Interface chemistry of a nanobody designed against Holospora bL12

The site considered here, on the large ribosomal subunit protein bL12 from Holospora, poses a mixed chemical problem. Its helices display leucines among lysines, an arginine and a glutamate, so a binder has to cover nonpolar surface while leaving the neighbouring charges either paired or in water. The binder is a nanobody (VHH) of 115 residues. Every structure and every effect on binding described here comes from computation, not from experiment.

Target sequence: MDAKLLKIREQLDTLTILEVSALVKALESHWGVSAAAPVAMVAPGISTAGSAVEEQTEFKVILKSVGAKKLEVIKEIRAVTGLGLGEAKAASETPDFVVKSDISKADADKIAQKFKDIGAAVSVE

Starting nanobody sequence: QVQLQESGGGLVQAGGSLRLSCAVSGITVSSAFMYWYRQAPGKQRELVAIIDGGGSTDYADSAKGRFTISRDNTKNTVYLQMDNLKPEDTAVYYCNAGRGDGDYWGQGTQVTVSS

Modelled complex:
Amino acid sequence: MDAKLLKIREQLDTLTILEVSALVKALESHWGVSAAAPVAMVAPGISTAGSAVEEQTEFKVILKSVGAKKLEVIKEIRAVTGLGLGEAKAASETPDFVVKSDISKADADKIAQKFKDIGAAVSVE
Amino acid sequence: QVQLQESGGGLVQAGGSLRLSCAVSGITVSSAFMYWYRQAPGKQRELVAIIDGGGSTDYADSAKGRFTISRDNTKNTVYLQMDNLKPEDTAVYYCNAGRGDGDYWGQGTQVTVSS
Repeated sequence: MDAKLLKIREQLDTLTILEVSALVKALESHWGVSAAAPVAMVAPGISTAGSAVEEQTEFKVILKSVGAKKLEVIKEIRAVTGLGLGEAKAASETPDFVVKSDISKADADKIAQKFKDIGAAVSVE
Repeated sequence: QVQLQESGGGLVQAGGSLRLSCAVSGITVSSAFMYWYRQAPGKQRELVAIIDGGGSTDYADSAKGRFTISRDNTKNTVYLQMDNLKPEDTAVYYCNAGRGDGDYWGQGTQVTVSS
């Protein structure tokens, strides 16, 4: 742990609840933010605080690798997205291409399985 | 060293047919994805047809039912048969080979379809 952070923690431990509340208000005013704001502003190293408490209801299917059957993957991208041939080829060559978004987990898993059946690697996030 | 040489372009009347050839050296056409692209004046380059190593094909909607991609493994050559040609098919047609270590392009062959 950074020595600066340890010293700050020790100083905060000496404060009463009222003093901490006043400090939070002052910091909010100074930085133009709210301490109650979602942890989306927090560094990635605080993953438990960065994990949204909300249950995820919308999912996306991300193409990670086309595998050995690139043309079949291109055809599947066209079927799912309606893209033209050139756009689907470009999509198959794009790192982490989002095939579909804002869909239920069941729909995302169904689409993901179609890609897996033809040898592609996908993720549902 | 991979080289691609297109031929077979020219002037044809609407409703006519042409067969383009792409002679390939340096790689085996059955081991690569082979593509036909075209670029009309003032337009972006457009993918027209694909043939994979296994012989499966796919076509742009503008070409489907009129164009046929094929290959001859003994001549190491890829073909694009273009039937029922329309003035909007006028373009420079390019052969392309895709491999994991890079893309290879031919110089292009001009196809002009008169009305």

Numbering is sequential along each chain and follows no antibody scheme. Residues belong to the binder unless assigned to the target. Each trial mutates the best design so far, called the template, and is compared with it.

In the starting model, Phe33 of CDR1 lies against target Lys70 and Leu71, and Tyr35 against target Lys89. In CDR2, Ile50 spans target Leu71 and Leu85, Asp52 touches target Leu71, and Thr57 and Tyr59 form backbone hydrogen bonds to target Lys75 and Arg78, respectively. Asp58 rests against target Lys75 and Leu85 and forms a salt bridge with target Arg78. From the framework, Asp61 pairs with the same arginine, Ala60 meets target Leu85, and Leu47 covers target Leu85, Gly86 and Lys89.

In trial 1, the variant with Asp58→Tyr and Tyr59→Val looks like a far worse binder than the template in the prediction. It cannot be placed reliably on the target, so its new contacts are unknown. Both original residues engage target Arg78, and this trial alone cannot apportion the loss between them.

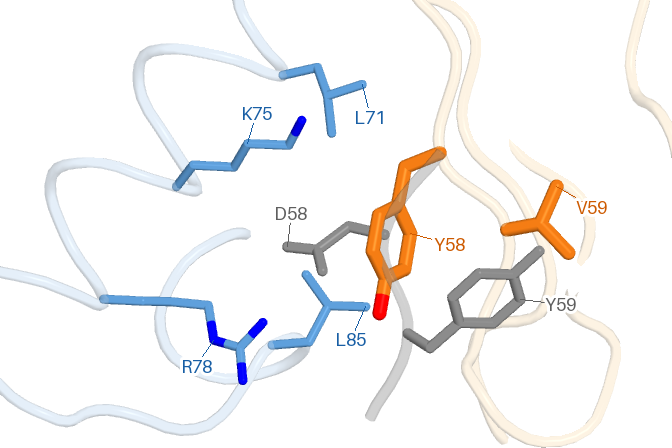
Asp58→Tyr and Tyr59→Val are shown with old side chains in gray, new ones in orange, and target Leu71, Lys75, Arg78 and Leu85 in blue. Only one of the repeated predictions is pictured each time, with dashes for its possible hydrogen bonds; the text counts only contacts that most of the models share.

Carrying Asp58→Tyr alone in trial 2, the nanobody is predicted to be a far weaker binder than the template. Again no dependable complex emerges, so this mutation is damaging even with Tyr59 intact. A likely reason is that a bulky, neutral ring cannot replace a small carboxylate paired with target Arg78.

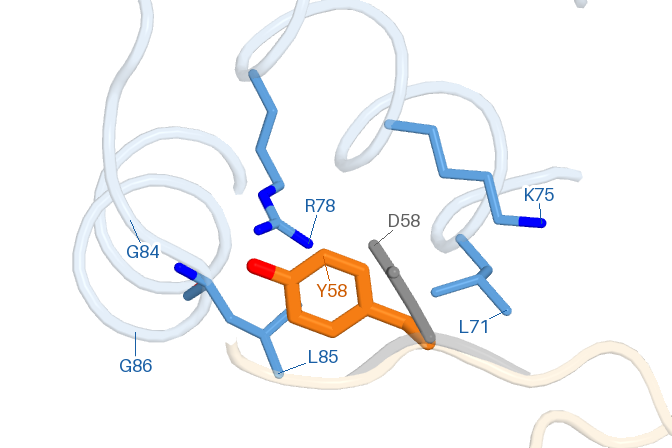
Asp58→Tyr is overlaid on the template's pose, with target Leu71, Lys75, Arg78, Gly84, Leu85 and Gly86.

Trial 3 combines Asp52→Thr with Arg99→Ile, and modelled binding moves upward. Thr52 touches target Leu71 as the aspartate does, but an uncharged side chain with a methyl group may suit a leucine better than a carboxylate that prefers water. Position 99, in CDR3, makes no lasting contact as either residue. Neither mutation is tested alone, so neither can take the credit, and both enter the template.

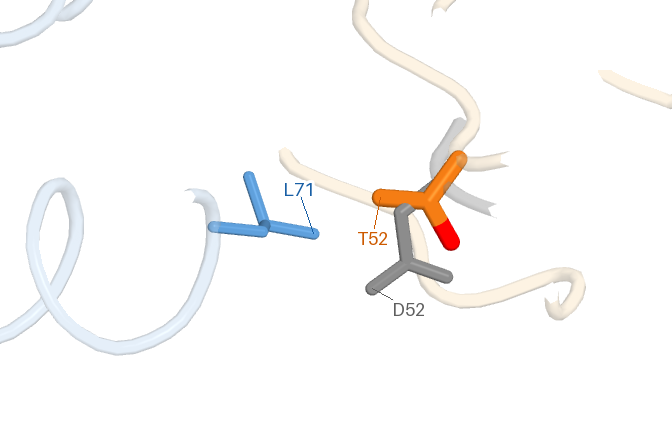
Asp52→Thr is shown beside target Leu71.

With Gly102→Leu in trial 4, the binder is expected to hold the target about as firmly as before. Neither glycine nor leucine at this CDR3 position engages the target consistently, so the added nonpolar surface apparently finds nothing to cover. The template keeps Gly102.

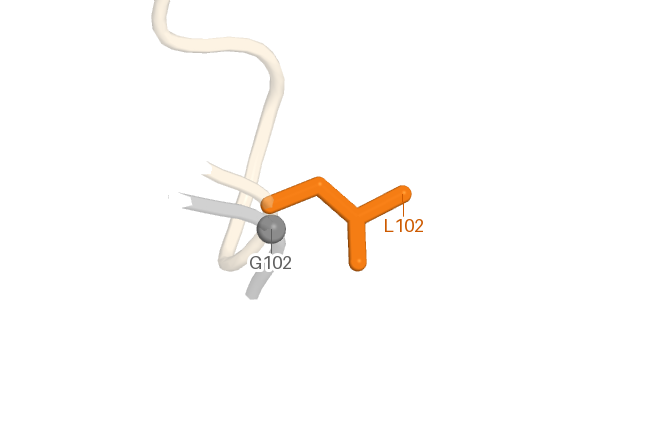
Gly102→Leu is shown, with no target residue near enough to draw.

According to the model, Asp103→Glu in trial 5 leaves recognition of the target essentially intact. The mutation preserves the charge and adds a methylene group at another CDR3 position that lacks a persistent partner before and after. It is not carried forward.

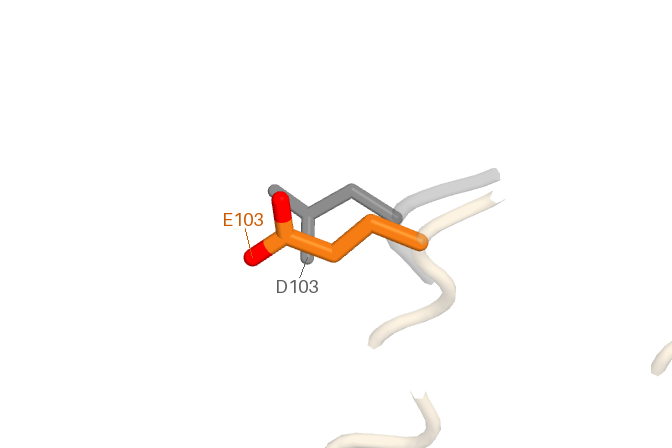
Asp103→Glu is shown, with no target residue within drawing range.

With Phe33→Tyr and Asp103→Glu in trial 6, the predicted hold on the target is about unchanged. Phe33 touches target Lys70 in the current template, whereas Tyr33 lies against target Lys70 and Leu71 and hydrogen-bonds to their backbone. Glu103 still has no regular partner. The new hydrogen bonds may only repay the cost of taking the polar groups out of water, and neither mutation is kept.

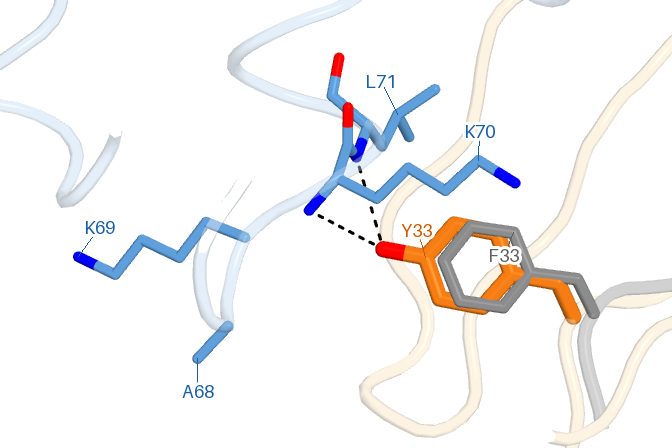
Phe33→Tyr is shown with target Ala68, Lys69, Lys70 and Leu71.

In trial 7, the Asp58→Glu variant looks like a worse binder than the template in the model. Glu58 retains the salt bridge to target Arg78 and the contacts with target Lys75 and Leu85, and also reaches target Leu71. However, the backbone hydrogen bond from Thr57 to target Lys75 disappears. The longer side chain may displace the adjacent backbone, which would mean that charge alone is not enough. Asp58 stays.

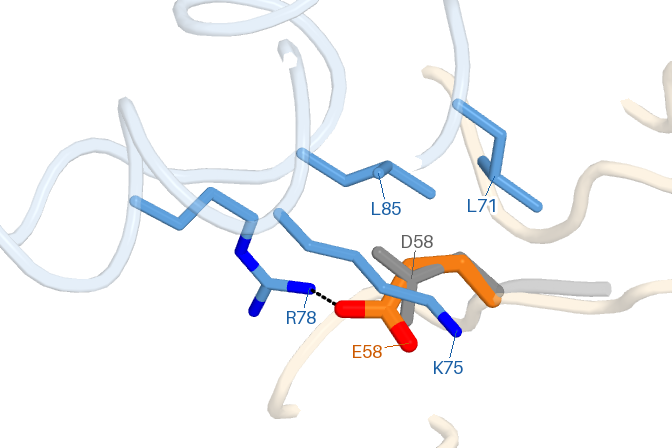
Asp58→Glu is shown with target Leu71, Lys75, Arg78 and Leu85.

Carrying Phe33→Pro and Ile50→Leu in trial 8, the nanobody is computed to be a far weaker binder, with no well-defined position on the target. Proline removes the ring that meets target Lys70 and constrains the backbone, while leucine shifts the branch point of the side chain spanning target Leu71 and Leu85. Either or both could be responsible, and the pair is dropped.

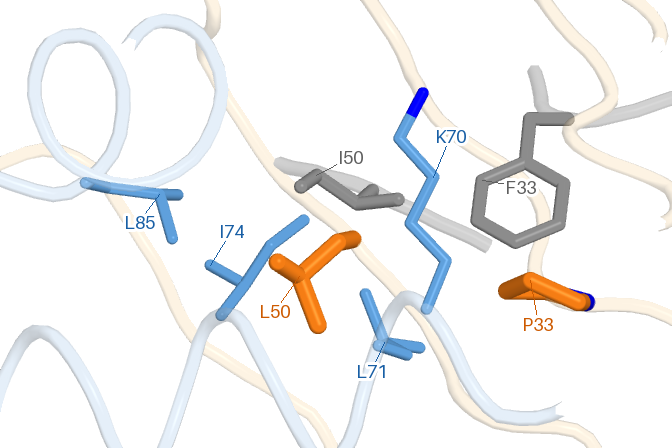
Phe33→Pro and Ile50→Leu are shown with target Lys70, Leu71, Ile74 and Leu85.

After Thr52→Met in trial 9, modelled binding moves sharply downward. Thr52 sits against target Leu71, but the methionine variant yields no trustworthy arrangement of the two proteins. Since both aspartate and threonine are accommodated, this position seems to need a short side chain, even though methionine is normally a good neighbour for leucine.

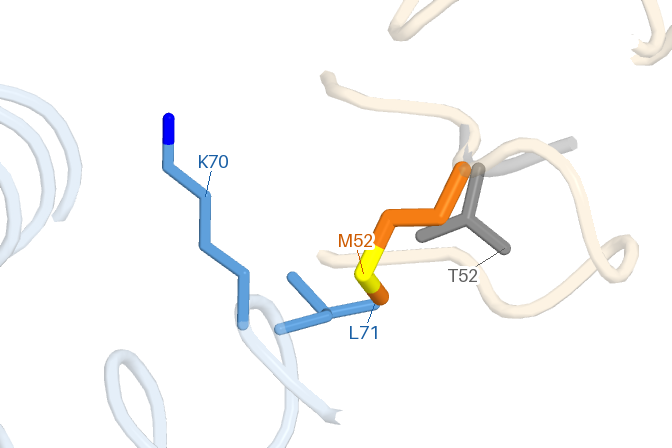
Thr52→Met is superimposed on the template's pose, with target Lys70 and Leu71.

With Tyr59→Trp in trial 10, the binder is expected to hold the target far less firmly. The backbone hydrogen bond to target Arg78 is present with either residue, so the contacts do not explain the loss. A residue that interacts through its backbone is evidently not always free to change its side chain.

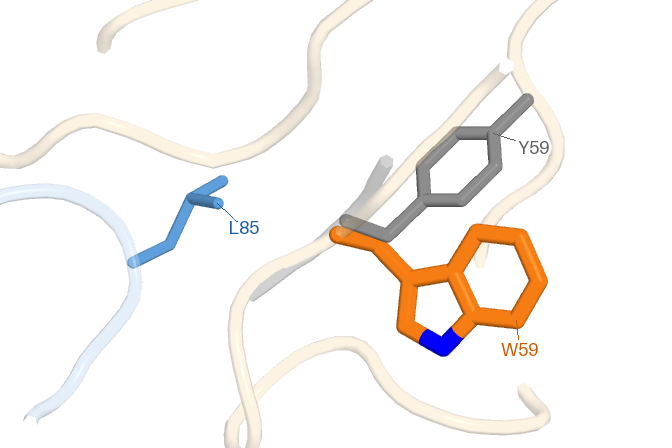
Tyr59→Trp is shown beside target Leu85.

Trial 11 joins Thr52→Met and Tyr59→Trp, and according to the model the pair greatly impairs recognition of the target. No reliable complex remains in which to trace the contacts with target Leu71 and Arg78. Each mutation is strongly unfavorable alone, and neither rescues the other. The template retains Thr52 and Tyr59.

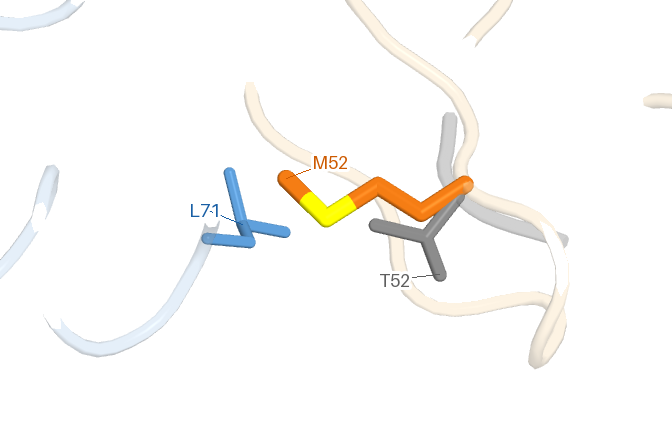
Thr52→Met in the double variant is overlaid on the template's pose, with target Leu71.

With Tyr35→Glu and Ile50→Phe in trial 12, the predicted hold loosens greatly, and the binding geometry becomes uncertain. Glutamate could in principle pair with target Lys89, but it gives up the aromatic surface that lies against that lysine. Phenylalanine may be too large for the space beside target Leu71 and Leu85. The two effects cannot be separated, and neither mutation is kept.

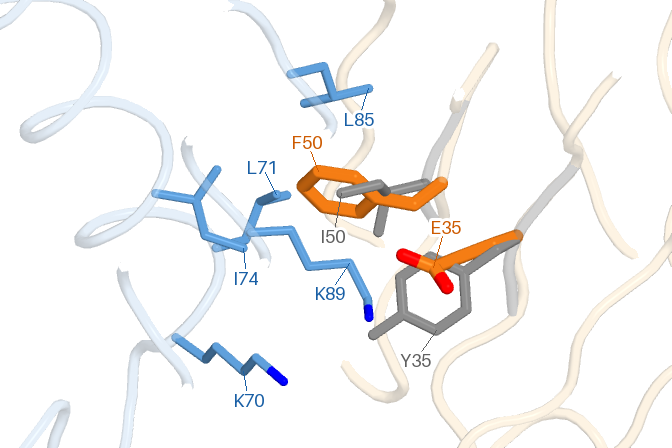
Tyr35→Glu and Ile50→Phe are overlaid on the template's pose, with target Lys70, Leu71, Ile74, Leu85 and Lys89.

In trial 13, the variant with Ile50→Val and Thr57→Tyr looks like a better binder than the template in the prediction. Val50, one carbon smaller but still β-branched, continues to touch target Leu71 and Leu85, and Tyr57 preserves the backbone hydrogen bond to target Lys75. Because the partners are the same, the contacts reveal neither the reason for the gain nor which mutation supplies it. Both join the template.

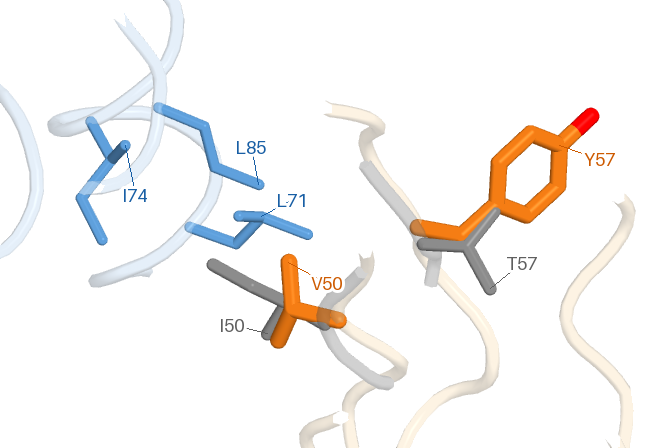
Ile50→Val and Thr57→Tyr are shown with target Leu71, Ile74 and Leu85.

Carrying Tyr57→Ser and Asp58→Leu in trial 14, the nanobody is predicted to be a far weaker binder, and its placement on the target is unresolved. Leucine cannot form the salt bridge to target Arg78, an explanation consistent with the earlier sensitivity of position 58. Losing the ring at position 57 may also contribute. The template is unchanged.

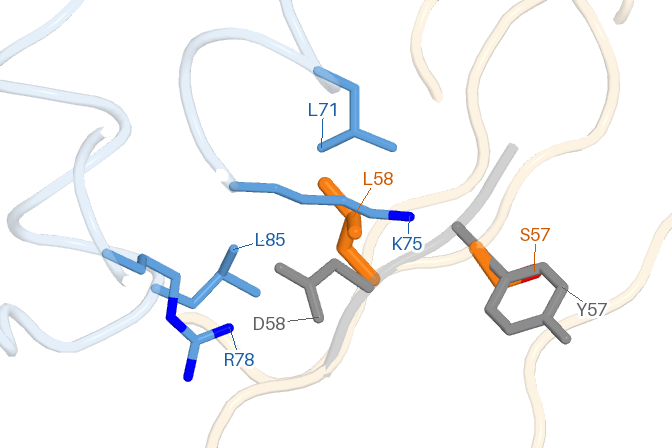
Tyr57→Ser and Asp58→Leu are superimposed on the template's pose, with target Leu71, Lys75, Arg78 and Leu85.

After Phe33→Met in trial 15, modelled binding moves upward. In this template Phe33 contacts target Lys70 and Leu71, and Met33 meets the same residues. A flexible thioether chain may conform to their aliphatic surfaces better than the rigid ring of either phenylalanine or tyrosine. Met33 is carried forward.

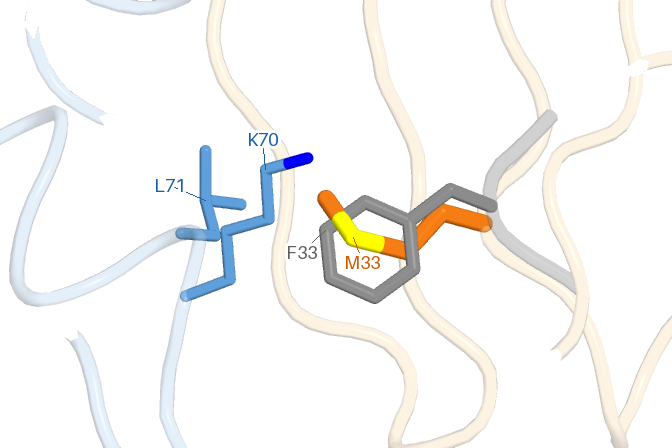
Phe33→Met is shown with target Lys70 and Leu71.

With Asp58→Gln in trial 16, the binder is expected to hold the target far less firmly. Gln58 still lies against target Lys75 and Leu85, and it also touches target Leu71 and hydrogen-bonds to that residue's backbone. Yet the salt bridge to target Arg78 becomes an ordinary hydrogen bond, and Tyr57 loses its backbone bond to target Lys75. Glutamine seems to combine the excess length of glutamate with a loss of charge, and Asp58 is retained.

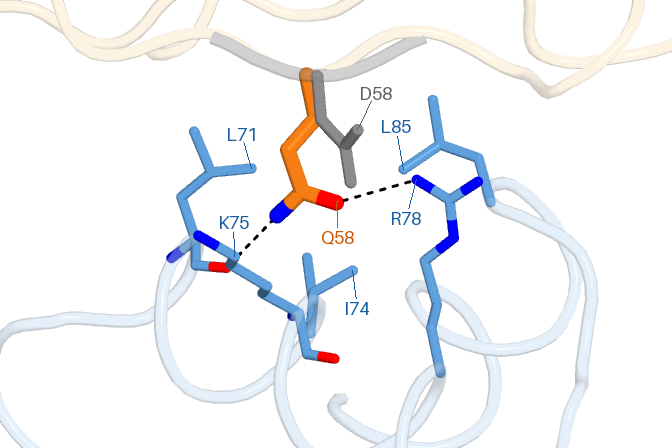
Asp58→Gln is shown with target Leu71, Ile74, Lys75, Arg78 and Leu85.

According to the model, Ser56→Phe in trial 17 impairs recognition of the target. Ser56, in CDR2, only grazes target Leu71 and Glu72, and Phe56 merely brushes the leucine. The ring appears to gain little burial in exchange for removing a small polar group near the target's glutamate. Ser56 stays.

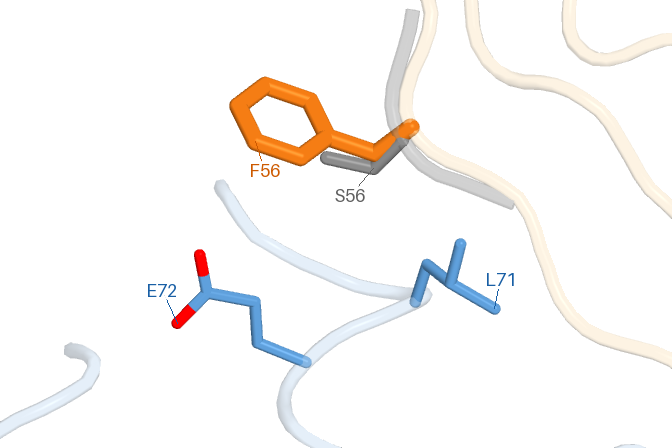
Ser56→Phe is shown with target Leu71 and Glu72.

With Gly98→Asp and Asp101→Ser in trial 18, the computed hold on the target is about unchanged. Neither CDR3 position has a stable contact in the template, and Ser101 gains none. Asp98 comes near the like charge of target Glu93, while Ser56 gains a hydrogen bond to target Glu72. These effects may cancel or may both be small, and the mutations are not adopted.

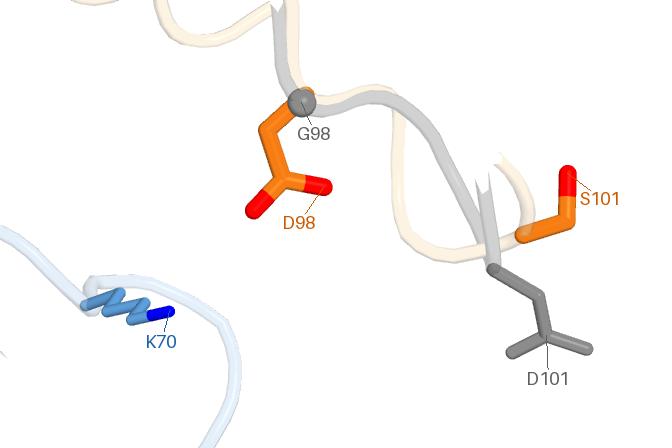
Gly98→Asp and Asp101→Ser are shown with target Lys70.

The best design overall is the template from trial 15, which carries Phe33→Met, Ile50→Val, Asp52→Thr, Thr57→Tyr and Arg99→Ile. It is predicted to bind far better than the starting nanobody, and its interface is modelled with confidence.

Final nanobody sequence: QVQLQESGGGLVQAGGSLRLSCAVSGITVSSAMMYWYRQAPGKQRELVAVITGGGSYDYADSAKGRFTISRDNTKNTVYLQMDNLKPEDTAVYYCNAGIGDGDYWGQGTQVTVSS

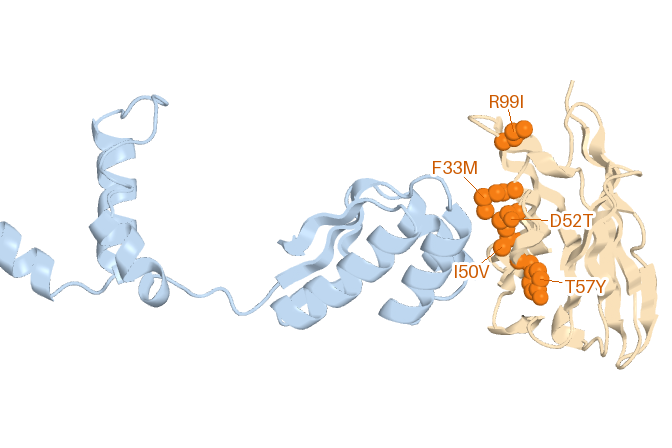
The whole final complex is shown with the target in pale blue, the binder in pale orange, and the side chains that differ from the start as orange spheres.

The predictions favor a binder that meets this target through CDR2, supported by CDR1 and the framework. The clearest preference is for a short, negatively charged side chain at position 58, where aspartate joins Asp61 in pairing with target Arg78. On either side, Tyr57 and Tyr59 make backbone hydrogen bonds to target Lys75 and Arg78. Over the target's leucines, the favored design uses compact side chains, Val50 and Thr52, although each arrives with a second mutation, together with a flexible nonpolar one, Met33. Tyr35 and Leu47 cover the region around target Lys89, but Tyr35 is never varied alone, and Leu47 and Asp61 are not varied at all.

The predictions argue against lengthening or neutralizing residue 58, even where that adds contacts, and against the extra bulk of methionine at 52, phenylalanine at 56 or tryptophan at 59. Proline at 33 with leucine at 50, and glutamate at 35 with phenylalanine at 50, are disfavored as pairs. Mutations confined to CDR3 make little predicted difference, so what the model favors is chiefly a close fit over the target's leucines and an undisturbed aspartate beside its arginine.